# Reshaping a nanobody interface with a BrnT family toxin

This site on a bacterial BrnT family toxin mixes aromatic and aliphatic side chains with charged ones, across strands, loops and helical segments. A binder has to cover the greasy surface without stripping water from polar groups and leaving them unpaired.

Target sequence: MIIDYDPNKSARNEQERGLPFTAAECFDWDGAVFSEDTRNDYPERRFIGLGKIGERVHVVCFTPITDGIRVISLRKANAREVRSYENATHE

Starting nanobody (VHH): QVQLQESGGGLVQAGGSLRLSCTTSGFNFDFLTLSWFRQAPGEEREFVGAIRLRSGSTDYADSVKGRFTISRDNAKNTFYLQMNSLKTEDTAVYYCAASFGNPLRASDPNAYHYWGQGTQVTVSS

Predicted starting complex, target first:
């Protein structure tokens, strides 16, 4: 799977959050829970994934591309999002 | 762009067999759940079965267990519904669908983000 991204956004995210977008390679894509982001009229469909990197739940925003994904944002999940993930994956 | 397209529908006698295909394009990743649904006239869409693309794990509606099998051909970006021992109650439009990850309820049509246009299956007595 190709993981594409804006290198400047990734560098900023690494500086501010300790999370380069290459960390999405370690995201548990198969075990994650997904929803579509319809909050805006985006030119391409966007999806939000709740899933683990290591022991911590993270939030990835991405768009599908040919042969992979483009990462738009990556951060640690807040407590409410962790609870939502746990409910979705235990039921 | 992600697209699904069904083929292989048609007319078959009860007790017969039919194989449906769903060609996927724009999917070159394996964190998908792929499914078949069906809809008879005047009815809501009914879950038929699903396959987790990475694990190959399958799940089926009770009404089709033992008669229907889902499989895939990764080299051709195609997954299949093999329907055996067909009954007149299997008559419906069959749809393939896709969702990312492991949807909370694989049987819920709202869990799926991509849909094909459907293919008609008619089982005559």
């Amino acid at each position: 799977m190709i993981i594409d991204y804006d290198p400047n956004k990734s560098a900023r995210n690494e500086q501010e959050r300790g999370l380069p977008f290459t960390a999405a390679e370690c995201f548990d894509w198969d075990g994650a829970v997904f929803s579509e982001d319809t909050r805006n009229d985006y030119p391409e469909r966007r999806f939000i994934g709740l899933g683990k990197i290591g022991e911590r739940v993270h939030v990835v925003c991405f768009t599908p591309i040919t042969d992979g994904i483009r990462v738009i944002s990556l951060r640690k999940a807040n407590a409410r999002e962790v609870r939502s993930y746990e409910n979705a994956t235990h039921e | 762009q992600v697209q699904l397209q069904e083929s292989g529908g048609g007319l078959v006698q009860a007790g017969g067999s039919l194989r449906l295909s769903c060609t996927t394009s724009g999917f070159n990743f394996d964190f998908l759940t792929l499914s078949w649904f069906r809809q008879a006239p005047g009815e809501e869409r009914e879950f038929v079965g699903a396959i987790r693309l990475r694990s190959g794990s399958t799940d089926y509606a009770d009404s089709v267990k033992g008669r229907f099998t889902i499989s895939r051909d990764n080299a051709k970006n195609t997954f299949y519904l093999q329907m055996n021992s067909l009954k007149t109650e299997d008559t419906a439009v069959y749809y393939c669908a896709a969702s990312f990850g492991n949807p909370l309820r694989a049987s819920d049509p709202n869990a799926y983000h991509y849909w094909g246009q459907g293919t008609q299956v008619t089982v005559s007595s």

Numbering is sequential along each chain and follows no antibody scheme. Every structure and binding verdict here comes from computation, not experiment. Each mutant is made from, and compared with, the best design so far, called the parent.

## F31W

The binder's F31, in CDR1, rests against target M1, W29 and F34. Grafting F31W onto the parent improves its predicted grip. Tryptophan keeps those neighbours and adds target D30, F62 and I69, so the larger ring probably fills a hydrophobic hollow more completely. The swap is carried forward.

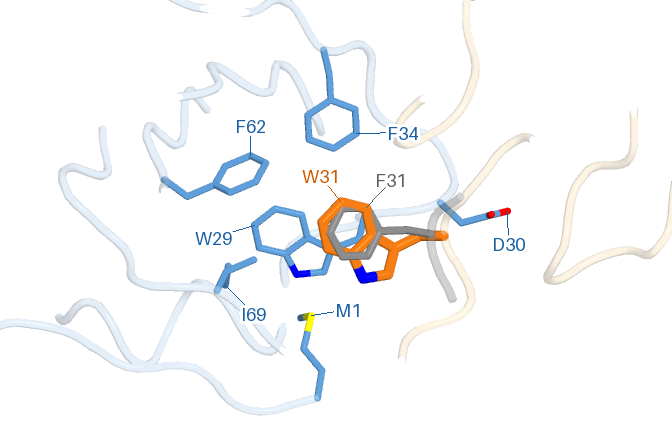
F31W is shown with the old side chain in gray, the new one in orange, and target M1, W29, D30, F34, F62 and I69 in blue. Only one of the repeated predictions is pictured each time, with dashes for its possible hydrogen bonds; the discussion ignores those that don't recur across predictions.

## R54Y, G101V and H113D

R54 in CDR2 touches target D30. In CDR3, G101 grazes target W29, D30, A32 and F34, while H113 meets target F47 and hydrogen-bonds through its backbone to target R45. These swaps yield a far looser predicted binder, with no reliable pose. Crowding by valine or an acid near target E36 could contribute, but neither is isolated.

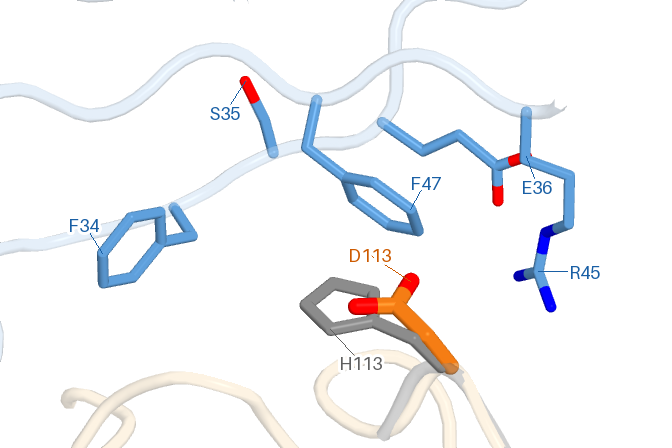
H113D is overlaid on the parent's pose beside target F34, E36, R45 and F47.

## R52N

R52 in CDR2 forms a salt bridge with target D30 and hydrogen-bonds to its backbone. The computed verdict on R52N is greatly reduced binding. Asparagine makes no lasting contact, and binder W31 also loses touch with that aspartate. The short, neutral side chain probably leaves the target's carboxylate short of a partner.

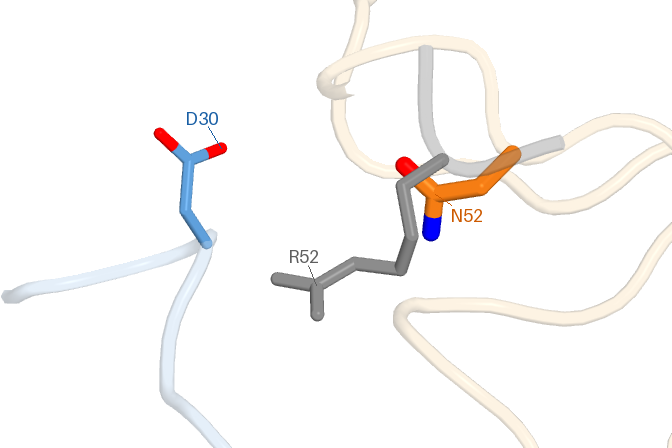
R52N is shown beside target D30.

## N28T, L104I and H113F

N28 in CDR1 touches target D67, L104 in CDR3 touches target A88, and H113 meets target R45 and F47. This mutant is predicted to bind more strongly than the parent, and replaces it.

T28 hydrogen-bonds to the backbone of target D67, and I104 adds target V33. F113 keeps histidine's contacts and spreads over target F34, S35 and E36, while binder N102 gains a main-chain hydrogen bond with target D30. Better coverage of the strand is a plausible reason, though the swaps share the credit.

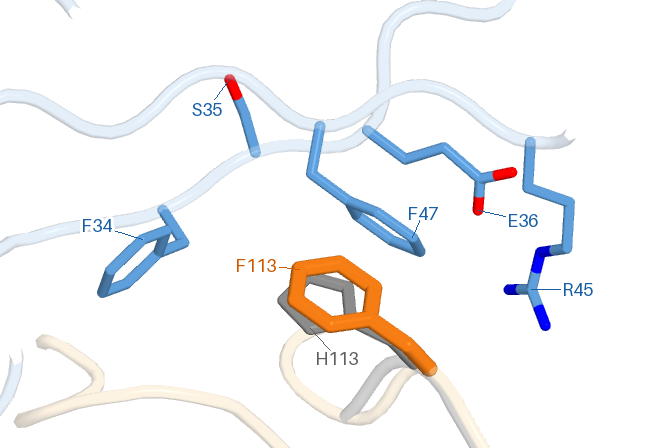
H113F is shown with target F34, S35, E36, R45 and F47.

## W31Q, F100V and F113W

Binder W31, F100 and F113 all meet target F34, and F100 in CDR3 also lies against target F47 and F62. With these swaps, predicted affinity falls sharply. No dependable pose emerges. Removing two rings probably costs much of the hydrophobic contact, and the effect of W113 cannot be separated.

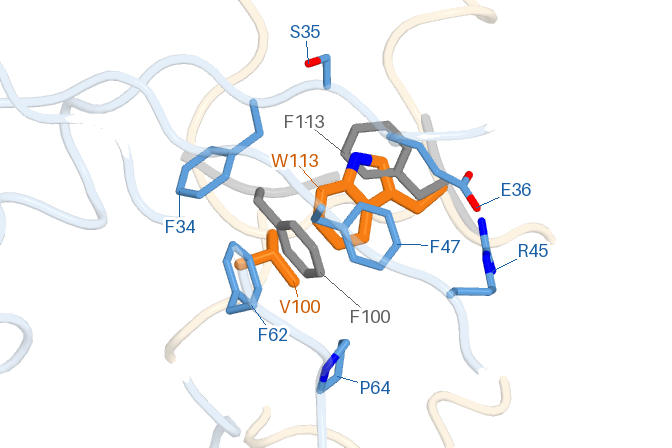
F113W and F100V are overlaid on the parent's pose near target F34, F47, F62 and P64.

## L32S and F100L

L32 in CDR1 only brushes target D30, whereas F100 sits against target F34, F47 and F62. With both swaps, the binder is expected to rank far below the parent. S32 has no stable contact. L100 keeps the same partners, but binder W31 loses target F62 and I69, and small gains elsewhere do not compensate. Either swap may change how CDR1 seats.

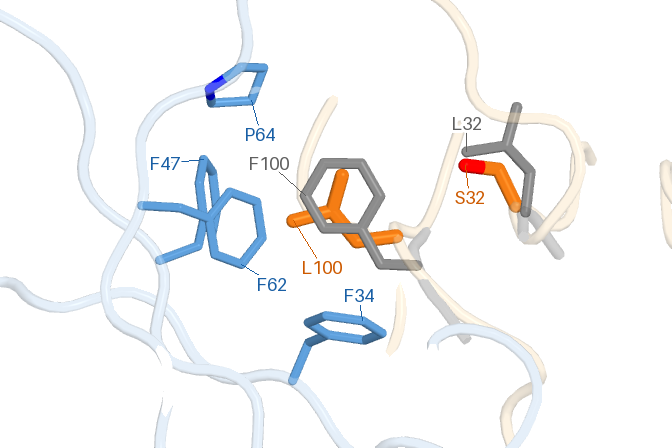
F100L and L32S are shown with target F34, F47, F62 and P64.

## R54Y, N102F and F113W

R54 touches target D30, N102 in CDR3 pairs its backbone with those of target D30 and A32, and F113 covers the strand around target S35. Grafting these swaps onto the parent greatly loosens its modelled grip. The mutant has no convincing pose, so contacts cannot explain the loss, although added bulk is a possibility.

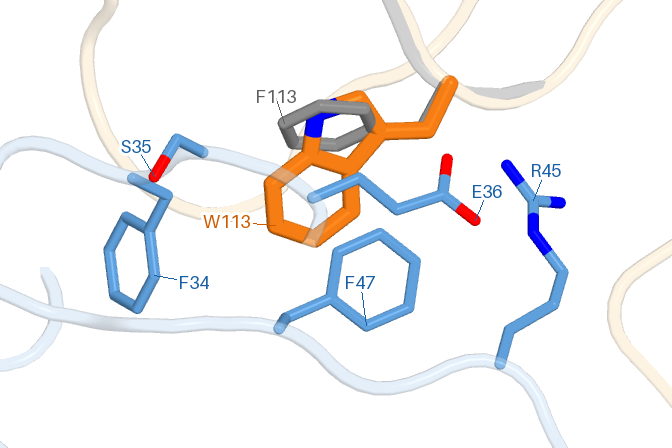
F113W is overlaid on the parent's pose beside target F34, S35, E36 and F47.

## I104L

Binder I104 touches target V33 and A88. Restoring leucine yields a predicted binder roughly equivalent to the parent. L104 keeps only target A88, and binder T28 gains a hydrogen bond to the backbone of target T66. Either isomer seems acceptable, suggesting that L104I contributes little to the earlier gain. The parent keeps I104.

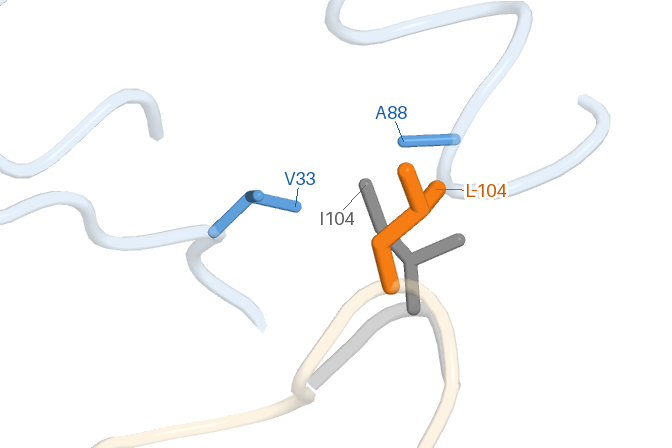
I104L is shown with target V33 and A88.

## T28N, W31F and L32M

In CDR1, T28 bonds to the backbone of target D67, W31 reaches target F62 and I69, and L32 skims target D30. The computed verdict is reduced binding. N28 hardly meets the target, F31 loses tryptophan's extra reach, and M32 finds no steady partner. Binder N102 also loses its backbone pairing, which suggests that CDR1 changes affect how CDR3 sits.

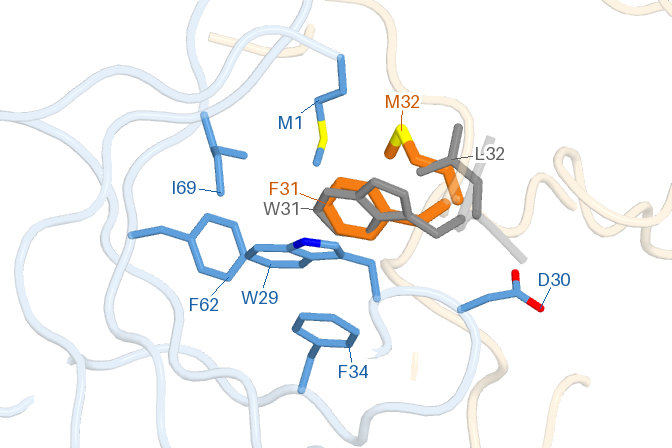
W31F and L32M are shown with target W29, D30, F34, F62 and I69.

## T28H, W31V and N102S

T28 holds target D67, W31 fills the hollow beside target F34, and N102 pairs with the backbone of target D30 and A32. This mutant is predicted to bind far more weakly than the parent. H28 and S102 still make hydrogen bonds, but V31 touches only target W29, and binder R52 loses its bonds to target D30. The emptied hollow is a likely cause, though not an isolated one.

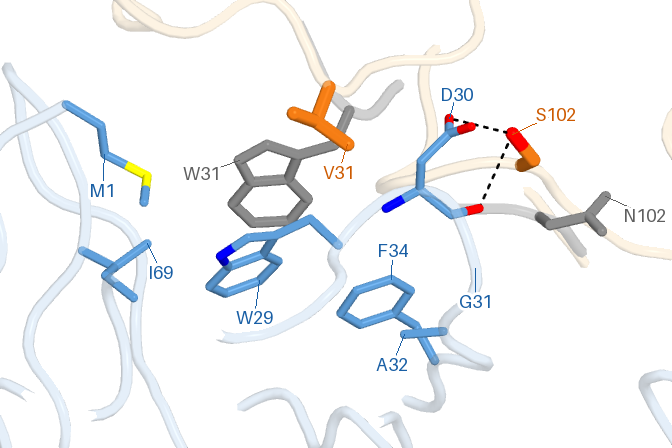
W31V and N102S are shown with target W29, D30, A32 and F34.

## G101P and Y114R

Both CDR3 residues make only glancing contact, G101 around target W29 and A32, and Y114 with target R45, F47 and P64. With these swaps, computed affinity drops steeply, and no trustworthy pose remains. Proline may distort a turn that needs glycine, or arginine may be repelled by target R45.

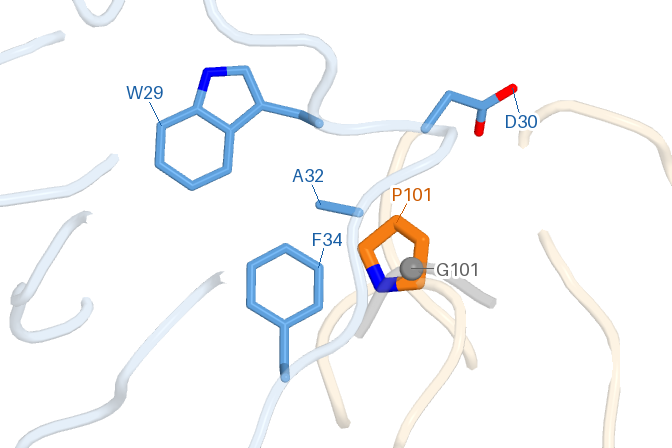
G101P is overlaid on the parent's pose beside target W29, D30, A32 and F34.

## T28N, W31F and F113H

These swaps restore starting residues where the parent holds target D67, the hollow and the strand around target S35. The mutant is expected to rank far below the parent. N28 lacks threonine's hydrogen bond, F31 loses target D30, F62 and I69, and H113 loses target S35 and E36. Binder N102 again loses its backbone pairing. The drop exceeds that for T28N and W31F with L32M, hinting that F113 matters.

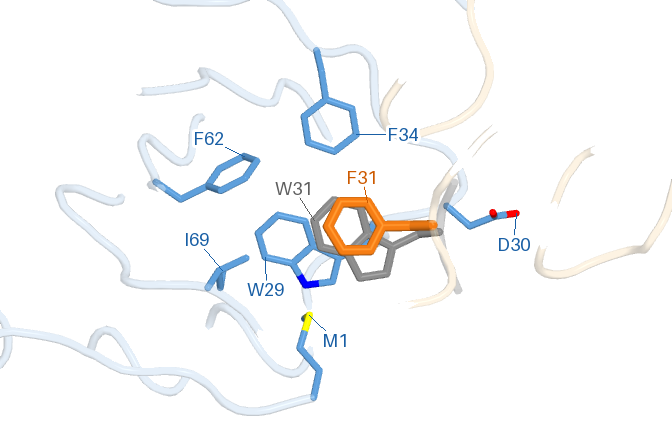
W31F is shown with target M1, W29, D30, F34, F62 and I69.

## N102S and P103N

N102 pairs with the backbone of target D30 and A32, while its CDR3 neighbour P103 has no persistent contact. Grafting both swaps onto the parent improves its predicted grip, and both are carried forward.

S102 hydrogen-bonds to the backbone and side chain of target D30, and N103 bonds to the backbone of target G31. Binder R52 gives up its bonds to target D30, so the new network may substitute for the salt bridge. Neither swap is tested alone.

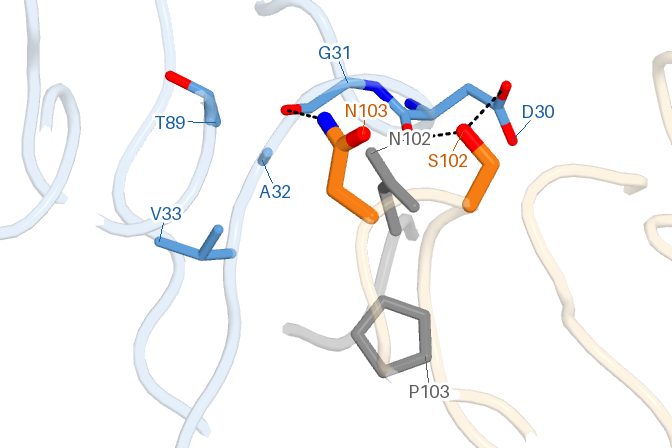
N102S and P103N are shown with target D30, G31, A32, V33 and T89.

## D30R and F113K

The binder's own D30, in CDR1, lightly touches the target's D30, and F113 lies over target F34 and F47. These swaps yield a far looser predicted binder, with no settled pose. Lysine is probably a poor substitute for a ring on this surface, though the charge reversal may also contribute.

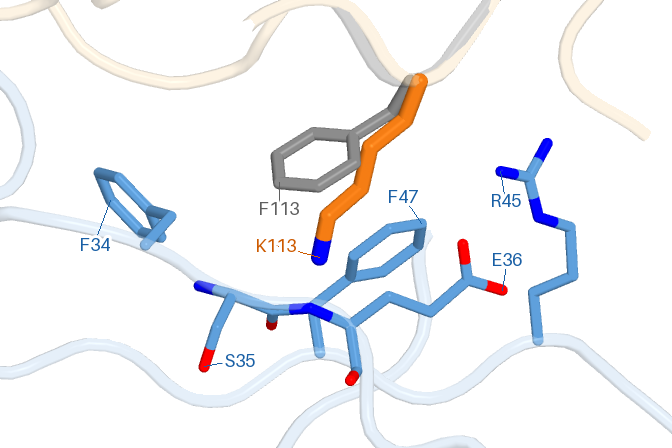
F113K is overlaid on the parent's pose beside target F34, E36, R45 and F47.

## F29N

F29 in CDR1 leans on target M1 and G68. The computed verdict is essentially unchanged binding. N29 keeps target M1, binder F27 picks up target P64, and binder T28 shifts its bonding from target D67 to T66. This rearrangement may offset the lost ring. The parent keeps F29.

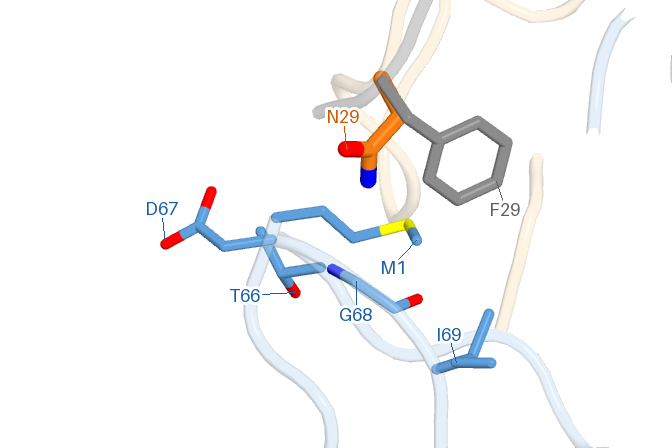
F29N is shown with target M1, T66, D67, G68 and I69.

## T28N and F113N

T28 bonds to the backbone of target D67 and G68, and F113 covers target F34, S35, E36 and F47. This mutant is predicted to bind far more weakly than the parent. N28 only skims the loop, N113 keeps just target R45 and F47, and binder W31 loses target F34, F62 and I69. Weakening both anchors seems to unseat the tryptophan.

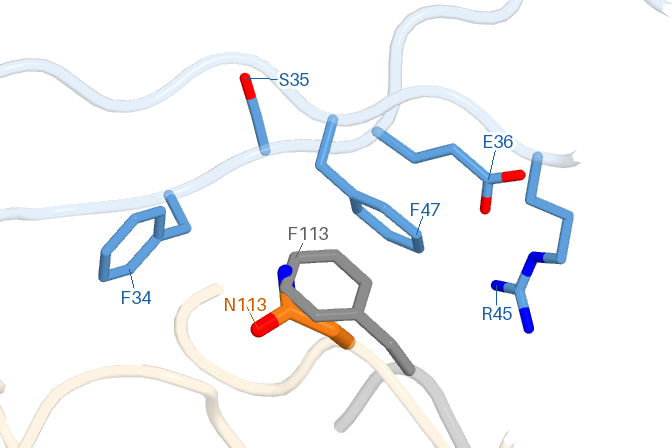
F113N is shown with target F34, S35, E36, R45 and F47.

## N28T, F31W, N102S, P103N, L104I and H113F together

The best design carries these six swaps. It is predicted to bind far better than the starting nanobody, and its interface is modelled with confidence.

Final sequence: QVQLQESGGGLVQAGGSLRLSCTTSGFTFDWLTLSWFRQAPGEEREFVGAIRLRSGSTDYADSVKGRFTISRDNAKNTFYLQMNSLKTEDTAVYYCAASFGSNIRASDPNAYFYWGQGTQVTVSS

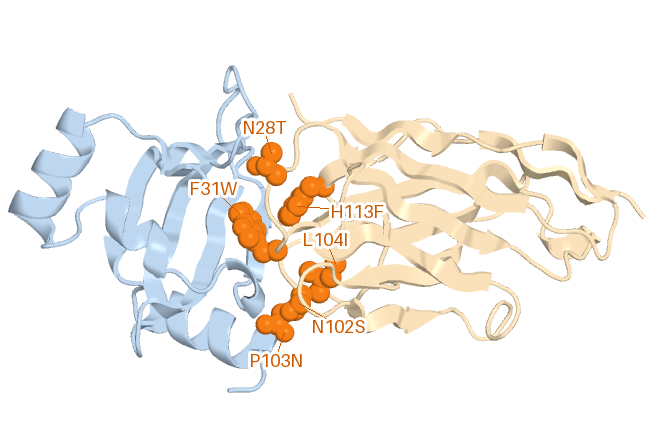
The whole complex shows the target in pale blue and the binder in pale orange, with side chains that differ from the start as orange spheres.

The predictions favor aromatic binder residues around target F34, F47 and F62: tryptophan at 31 and phenylalanine at 100 and 113. Of these, only W31 is supported by a single swap. They also favor threonine at binder 28, bonding to the backbone around target D67, and a polar partner for target D30, supplied by R52 or by S102 alongside N103. Binder 104 accepts leucine or isoleucine, and 29 accepts phenylalanine or asparagine.

The predictions argue against shrinking W31 or removing R52 without another partner for target D30. On the weaker evidence of combined swaps, they also disfavor aliphatic residues at binder 100, replacement of G101, and polar, charged or larger side chains at 113.